# Reading an antibody interface on a DUF3782 protein

The surface covered here belongs to a bacterial DUF3782 domain-containing protein, where a short helical stretch, strands and loops present a mixture of charged and hydrophobic side chains. The binder is an antibody Fv, made of heavy-chain and light-chain variable domains. All structures and outcomes below are model predictions, plausible but untested by experiment.

Target: MNDKNEKEAEIDLLLVNKEYSLAVETKTTLTVEDIKNYIQRLDKLQKYPIRTILNTKLIGAVAGINIESDAGKYAYSQGLFVLKQKGEIVEIANDDKFKPREWEIK

Starting design: VH: QVQLQESGAELMKPGASVKLSCKTSGYTFTDYNIEWLKQRPGHGLEWVGEIDPKDGRTKYNEKFKGRATFTADTSSNMAYMQLSSLTTEDSAIYYCARVNTDLGNIDDYWGQGTSVTVSS VL: DIVMTQSPSSLSVSAGEKVTLSCKSSQSLLLFSGDTNMLAWYQQKPGQAPKLLIYGASKRYSGVPDRFTGSGSGTDFTLTISSVQAEDLAVYYCQNYLGVVLTFGAGTKLELK

Predicted structure:
Amino acid sequence: MNDKNEKEAEIDLLLVNKEYSLAVETKTTLTVEDIKNYIQRLDKLQKYPIRTILNTKLIGAVAGINIESDAGKYAYSQGLFVLKQKGEIVEIANDDKFKPREWEIK
Amino acid sequence: QVQLQESGAELMKPGASVKLSCKTSGYTFTDYNIEWLKQRPGHGLEWVGEIDPKDGRTKYNEKFKGRATFTADTSSNMAYMQLSSLTTEDSAIYYCARVNTDLGNIDDYWGQGTSVTVSS
Amino acid sequence: DIVMTQSPSSLSVSAGEKVTLSCKSSQSLLLFSGDTNMLAWYQQKPGQAPKLLIYGASKRYSGVPDRFTGSGSGTDFTLTISSVQAEDLAVYYCQNYLGVVLTFGAGTKLELK
């Protein structure tokens, strides 16, 4: 019974400037349900913002070592960056046609 | 050298309006928001609100909404706060401060403060 | 609004002593689930404007001496001055900057014996 716990979802605010904020949720294994929950948190953040992101367009990203195939497609379809971690390298899985969803924070 | 220089002390009567100024120098005025803070003995510091000098967008603490008005003049690098319908509760030191986005929207430079006294 | 509670309200110590100031918030100041707490400490000397000492709960602002240390997370925060000096006579304020409305504690007045 002494299995390793999977890392809980973590949201980091990695980049803020006068126009954009970037929120990243990191999980060891990324599932469709994780992405749905993350989108709900971004929706709440738009409605009840914190001071750091005021007057910016919020961009969402999800990151994982293991990304279930349907999770990556779902995140893309919802306007999220998908970041795949392979060892010490992080790769953007989105193609050049991807357009991120912008949560406008007033 | 970043500096915010505030206008001089004001002696006012109840019911009047006062306009405080904050002259900025040593940085690009439109790159940083200016916020205003009120300090009364025994009440500590209160946030009045802020202005984005680039486009004039304002945000007010609800406690001051309708009485406080912020403006900015980019040609002179001046921010202003007008406070109307003064009462003795408005007697305080008022600060302007620069908001630094690199520190997560925290006040890195403060003016020296303007004393406002409201008495009959 | 997030309520900030500071203790003690005043403190009298001898030069060279270690002091610890407490600040508690009514809500967590953690930025998401990360390590960053949106809490600042200010020093206000008599007749002067407040000066930023600590941001992010534990990061010293430029020019702040090493004797000032911020610590804590969530709702409980501490400012420690490891060896109080004469120039440290001031009121110390903690400040929430997570919420849209900035809120400050009532301050801790530090006096030297």

Numbering runs sequentially along each chain and follows no antibody scheme. At the start, heavy-chain Glu35 and Glu50 form salt bridges with the target's Arg51, while light-chain loops lie against the target's Ile11, Pro49, Ile50 and Leu54. Each candidate is made from the current lead and compared with it.

## 1. Light-chain S33G and G99R

Q: Light-chain Ser33, in CDR-L1, hydrogen-bonds to the backbone of target Ile11, and light-chain Gly99, in CDR-L3, grazes target Arg51. What follows from S33G with G99R?

A: Computed binding goes up, and this candidate becomes the current lead. Gly33 holds no steady contact, and Arg99 only brushes target Ile50 and Arg51. The backbone of light-chain Val100 gains a hydrogen bond to target Arg51, while heavy-chain Asp52 loses its salt bridge to target Lys18. CDR-L3 may sit better, but neither mutation can be credited alone.

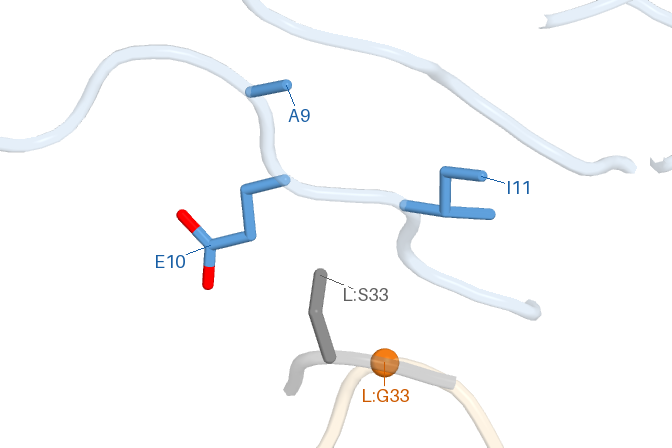
Light-chain S33G is shown near target Ala9, Glu10 and Ile11, with the old side chain gray, the new one orange and target residues blue. These views use one predicted model apiece and draw its polar contacts as dashes; a bond that most other predictions lack is treated as absent in the text.

## 2. Light-chain F32P and Y61F

Q: Light-chain Phe32 rests against target Ile11, whereas light-chain Tyr61, in CDR-L2, has no steady contact. How does the pair F32P and Y61F fare?

A: It is predicted to bind more tightly, and both mutations are kept. Pro32 lies against target Ile50, and Phe61 stays out of contact. Light-chain Leu31 now meets target Thr52, and light-chain Gly33 forms backbone-to-backbone hydrogen bonds with target Ile11 and Leu14, although heavy-chain Asp31 loses its bond to target Lys18. Proline restricts backbone rotation and may shape CDR-L1 for this pairing.

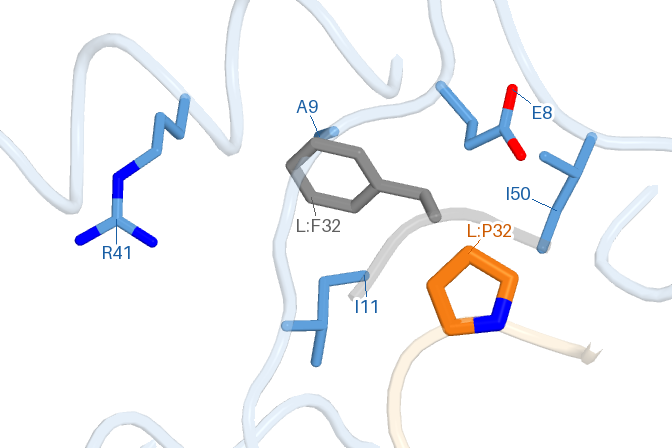
Light-chain F32P is shown with target Glu8, Ala9, Ile11, Arg41 and Ile50.

## 3. Light-chain P32A and V100N

Q: Light-chain Pro32 contacts target Ile50. Light-chain Val100 leans on target Leu54 and bonds through its backbone to target Arg51. What do P32A and V100N do?

A: They are predicted to weaken binding greatly, so the lead stands. The model cannot place this candidate reliably, leaving no contacts to interpret. Alanine may loosen the loop, and polar asparagine may suit a leucine neighbor poorly.

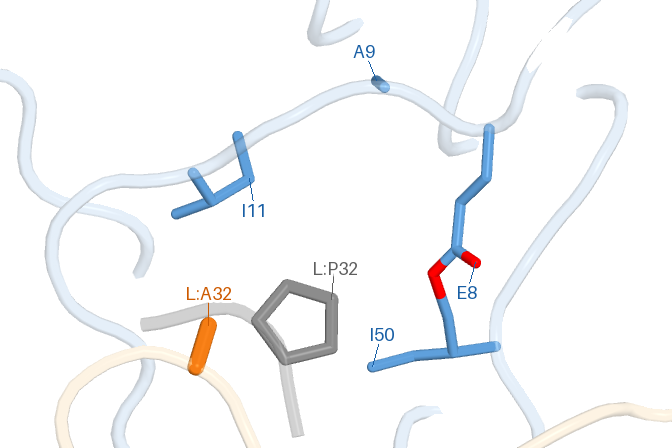
Light-chain P32A is shown with target Glu8, Ala9, Ile11 and Ile50.

## 4. Light-chain R99E and V100E

Q: In the current lead, light-chain Arg99 forms a salt bridge with target Glu8 and a hydrogen bond to the backbone of target Glu6. Light-chain Val100 still contacts target Arg51 and Leu54. What happens with R99E and V100E?

A: Computed binding goes down sharply, and the candidate is dropped. Glu99 merely skims target Arg51, while Glu100 retains the valine's contacts. The likely costs are the lost salt bridge, negative charge near an acidic stretch of the target, and a carboxylate against hydrophobic Leu54.

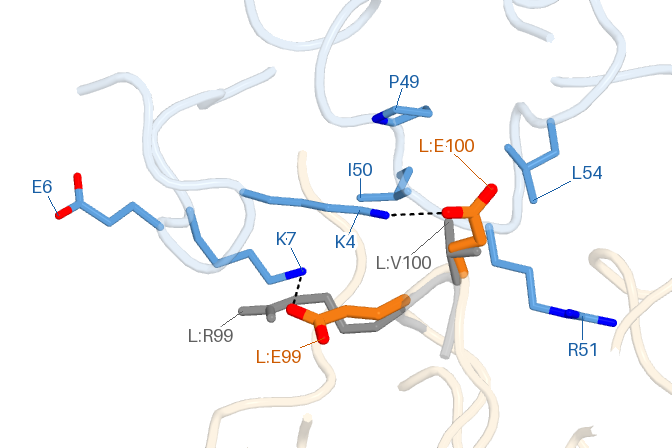
Light-chain R99E and V100E are shown with target residues including Glu6, Pro49, Arg51 and Leu54.

## 5. Heavy-chain N105G and light-chain G33S

Q: Heavy-chain Asn105, in CDR-H3, lies against target Arg51 and hydrogen-bonds with it through both side chain and backbone. Light-chain Gly33 pairs with the backbone of target Ile11 and Leu14. What comes of N105G and G33S?

A: Together they are expected to reduce affinity substantially, and neither is kept. Gly105 retains only the backbone bond. Ser33 touches target Leu13 but loses the backbone pairing, and light-chain Met38 settles against target Thr52. Glycine cannot replace asparagine's side-chain contacts, and serine may crowd the close approach of the backbones.

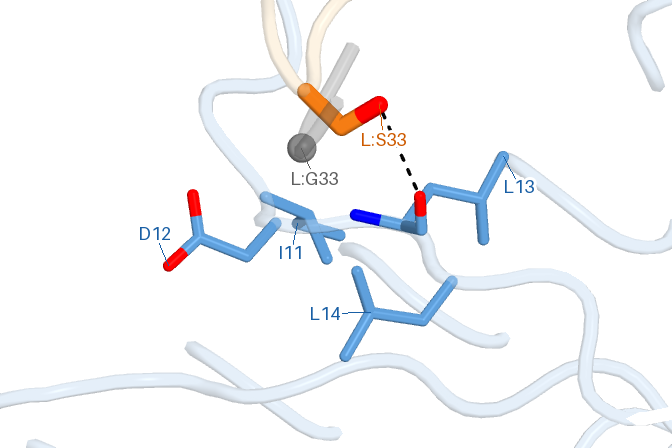
Light-chain G33S is shown with target Ile11, Asp12, Leu13 and Leu14.

## 6. Heavy-chain N33H and light-chain L102Y

Q: Heavy-chain Asn33, in CDR-H1, lightly touches target Asn55, and light-chain Leu102, in CDR-L3, sits against target Arg51. How do N33H and L102Y compare?

A: The candidate is predicted to bind far more weakly and is set aside. His33 hydrogen-bonds to target Asn55, and Tyr102 still contacts target Arg51. However, backbone bonds disappear between heavy-chain Asn105 and target Arg51, and between light-chain Gly33 and target Leu14. The larger rings may push the partners out of alignment.

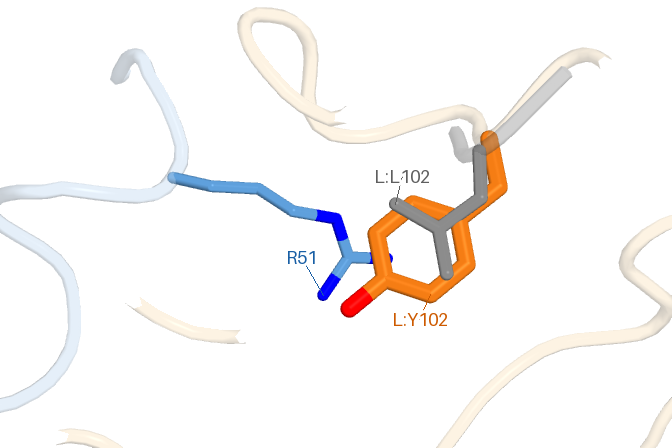
Light-chain L102Y is shown with target Arg51.

## 7. Heavy-chain T101P and light-chain L31D

Q: Heavy-chain Thr101, in CDR-H3, grazes target Lys18, while light-chain Leu31 nestles against target Leu14 and Thr52. What is the effect of T101P with L31D?

A: Computed binding goes down, leaving the lead unchanged. Pro101 grazes target Lys18 as before. Asp31 only brushes target Ile50, and light-chain Gly33 loses its backbone pairing. A short, charged side chain probably cannot provide the hydrophobic support that steadies CDR-L1.

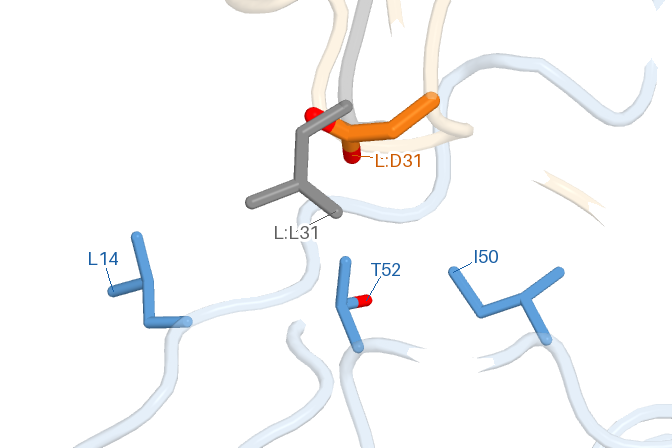
Light-chain L31D is shown with target Leu14, Ile50 and Thr52.

## 8. Heavy-chain N105L and light-chain G33S

Q: Heavy-chain Asn105 bonds with target Arg51, and light-chain Gly33 with target Ile11 and Leu14. What if G33S is paired with N105L?

A: This combination is predicted to weaken binding severely and is discarded. No dependable bound arrangement emerges. Leucine resembles asparagine in size but lacks its hydrogen-bonding amide, which may matter. Since candidate 5 also carries G33S, the serine could account for much of either loss.

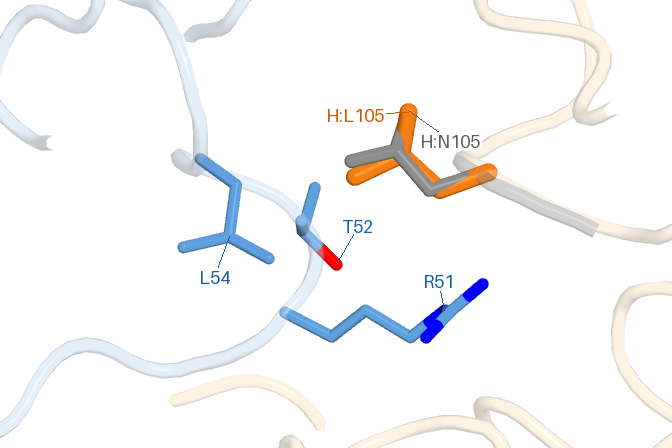
Heavy-chain N105L is overlaid on the earlier design's pose, beside target Arg51, Thr52 and Leu54.

## 9. Heavy-chain D52N and I106L

Q: Neither heavy-chain Asp52, in CDR-H2, nor heavy-chain Ile106, in CDR-H3, steadily touches the target in the current lead. Do D52N and I106L matter?

A: They are expected to enhance affinity, and this becomes the current lead. Asn52 just reaches target Asn55, and Leu106 makes no steady contact. Removing an unpaired charge may help, but the contacts do not explain the gain.

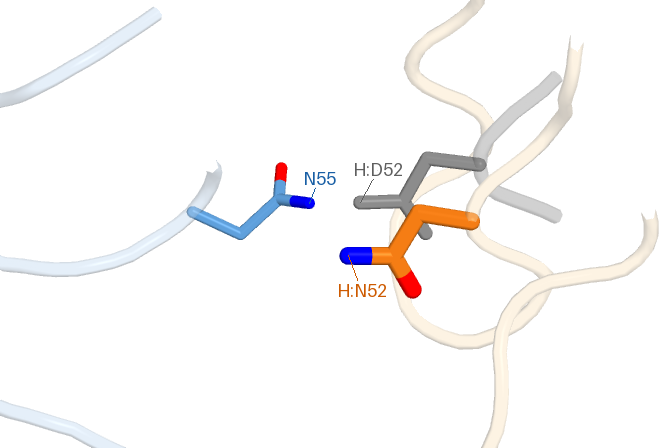
Heavy-chain D52N is shown with target Asn55.

## 10. Light-chain Y97R and R99K

Q: Light-chain Tyr97, in CDR-L3, skims target Arg51, while light-chain Arg99 lies against target Glu8 in a salt bridge. Where do Y97R and R99K take the design?

A: It is predicted to bind more weakly, so the lead holds. Arg97 puts positive charge near target Arg51. Lys99 bonds to that arginine through its backbone but leaves target Glu8. Heavy-chain Asn105 loses its packing and backbone bond with target Arg51, and heavy-chain Arg57 loses a salt bridge to target Glu104. Repulsion and lost charge pairing may both contribute.

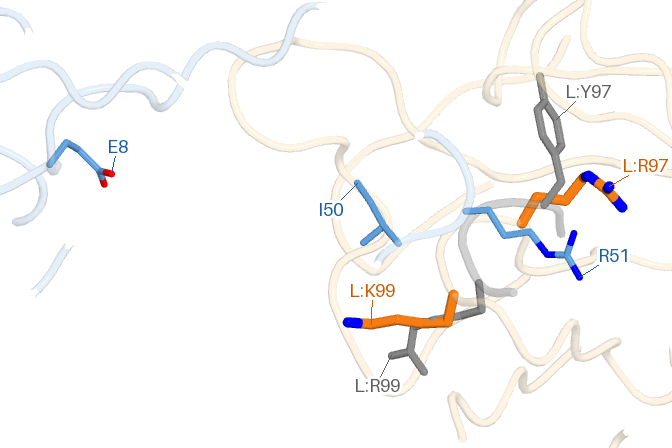
Light-chain Y97R and R99K are shown with target Glu8, Ile50 and Arg51.

## 11. Heavy-chain R57K and V99A

Q: Heavy-chain Arg57, in CDR-H2, forms a salt bridge with target Glu104 and rests on target Lys106. Heavy-chain Val99, in CDR-H3, lightly touches target Arg51. What results from R57K and V99A?

A: The pair is predicted to strengthen binding and joins the current lead. Neither new residue holds a steady contact. Instead, heavy-chain Asn33 and Asn52 gain hydrogen bonds to target Asn55, and the backbone of light-chain Arg99 bonds to target Arg51. Smaller side chains may let their neighbors settle closer, outweighing the lost salt bridge.

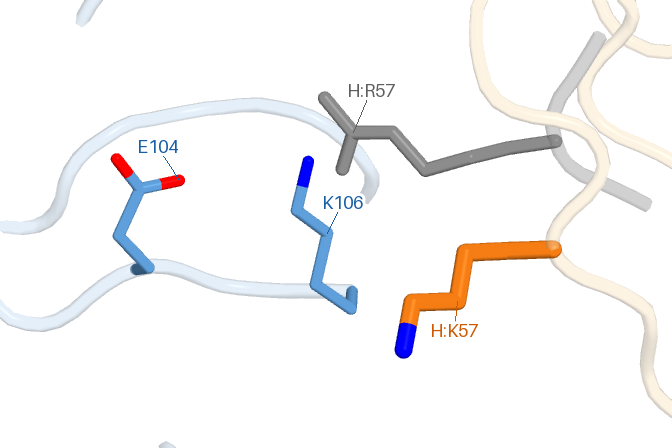
Heavy-chain R57K is shown with target Glu104 and Lys106.

## 12. Light-chain P32V and V100T

Q: Light-chain Pro32 now rests on target Ile11. Light-chain Val100 covers target Pro49 and Leu54, with its backbone bonded to target Arg51. How do P32V and V100T fare?

A: Computed binding goes down steeply, and both are dropped. Val32 still meets target Ile11. Thr100 keeps the backbone bond and hydrogen-bonds to the backbone of target Pro49, but the hydrophobic packing is gone. Light-chain Arg99 also loses its bond to target Arg51. As in candidate 3, a freer loop, a polar residue at light-chain position 100, or both could be responsible.

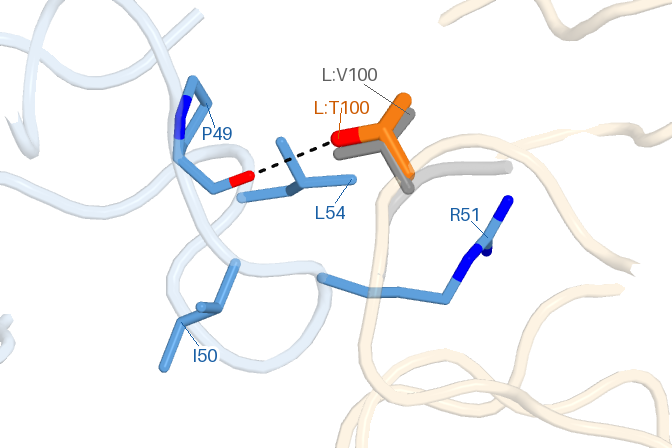
Light-chain V100T is shown with target Pro49, Ile50, Arg51 and Leu54.

## 13. Heavy-chain E35F and E50D

Q: Heavy-chain Glu35, in CDR-H1, and Glu50, in CDR-H2, form salt bridges with target Arg51. What follows from E35F with E50D?

A: The mutations are expected to reduce affinity markedly, and the lead remains. Phe35 lies against target Arg51 and Asp50 keeps a salt bridge, but heavy-chain Asn105 loses its backbone bond to that arginine. An aromatic ring and a shorter acid probably compensate the arginine's charge less well than the glutamates do.

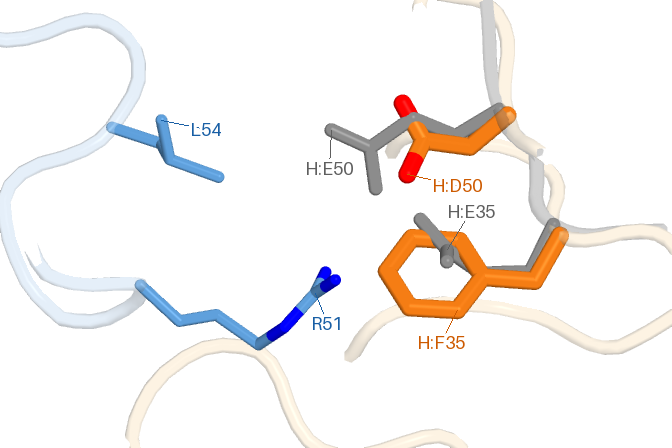
Heavy-chain E35F and E50D are shown with target Arg51 and Leu54.

## 14. Heavy-chain T101P and light-chain M38Q

Q: Heavy-chain Thr101 brushes target Lys18, and light-chain Met38, in CDR-L1, brushes target Thr52. What do T101P and M38Q bring?

A: Computed binding stays about level, and the lead is retained. Pro101 has no steady contact. Gln38 hydrogen-bonds to target Thr52, while light-chain Gly33 loses its bond to target Leu14, so gain and loss may cancel. The apparent tolerance of T101P points toward L31D as the problem in candidate 7, though the backgrounds differ.

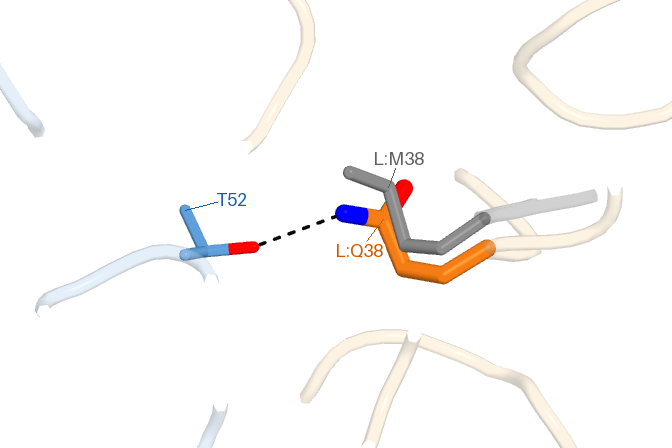
Light-chain M38Q is shown with target Thr52.

## 15. Heavy-chain Y32L and G104R

Q: Heavy-chain Tyr32, in CDR-H1, grazes target Lys18, and heavy-chain Gly104, in CDR-H3, skims target Arg51 and Thr52. What happens with Y32L and G104R?

A: This candidate is predicted to bind more weakly and is not kept. Leu32 holds no steady contact, and Arg104 presses against target Thr52. Light-chain Gly33 loses its pairing with target Ile11 and Leu14, suggesting that the added bulk displaces CDR-L1.

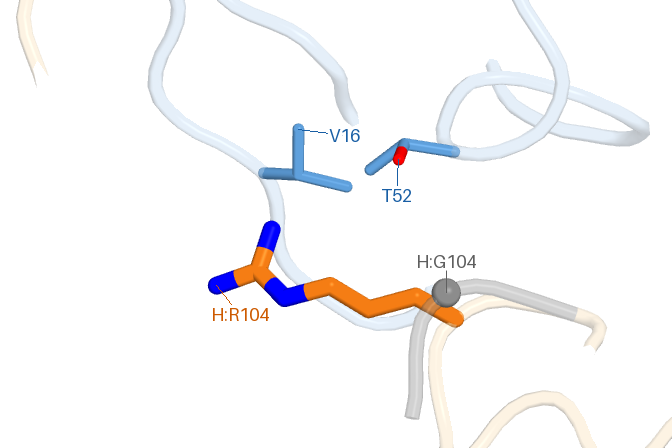
Heavy-chain G104R is shown with target Val16 and Thr52.

## The resulting design

Candidate 11 is the best overall and is predicted to bind far more tightly than the start, with moderate confidence in its modelled interface. It carries light-chain F32P, S33G, Y61F and G99R, and heavy-chain D52N, R57K, V99A and I106L.

Final design: VH: QVQLQESGAELMKPGASVKLSCKTSGYTFTDYNIEWLKQRPGHGLEWVGEINPKDGKTKYNEKFKGRATFTADTSSNMAYMQLSSLTTEDSAIYYCARANTDLGNLDDYWGQGTSVTVSS VL: DIVMTQSPSSLSVSAGEKVTLSCKSSQSLLLPGGDTNMLAWYQQKPGQAPKLLIYGASKRFSGVPDRFTGSGSGTDFTLTISSVQAEDLAVYYCQNYLRVVLTFGAGTKLELK

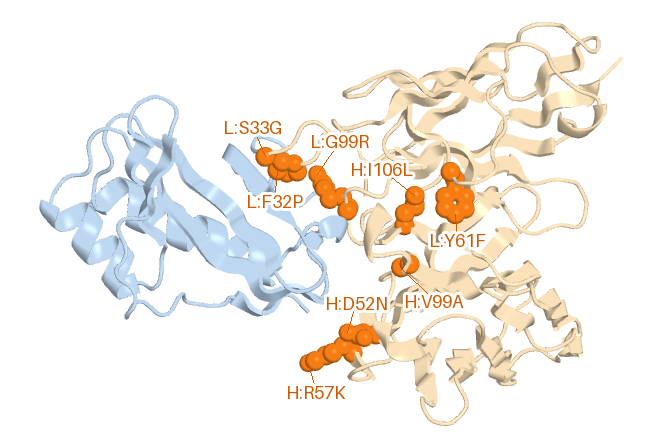
The whole final complex shows the target in pale blue and the binder in pale orange, with side chains that differ from the start as orange spheres.

## What this target wants

Because the mutations come in pairs, preferences at single positions are inferences. The predictions favor enclosing target Arg51 with the acids of heavy-chain Glu35 and Glu50, the amide of heavy-chain Asn105 and the nonpolar side chain of light-chain Leu102. Backbone hydrogen bonds from light-chain Leu98, Arg99 and Val100 complete that site.

Nearby, they favor hydrophobic light-chain Val100 against target Pro49 and Leu54, and positive light-chain Arg99 toward target Glu8. In CDR-L1, they favor leucine at 31 against target Leu14 and Thr52, proline at 32 against target Ile11, and glycine at 33 for backbone pairing. At the edge, heavy-chain Asn33 and Asn52 offer amides to target Asn55, while heavy-chain Asp55 and Lys59 engage target Lys106.

The predictions disfavor polar or charged replacements at light-chain positions 31 and 100, acid at light-chain 99, and added bulk or positive side chains crowding target Arg51 and Thr52. Above all, they favor preserving the Arg51 site and the CDR-L1 backbone pairing over gaining a new contact at their expense.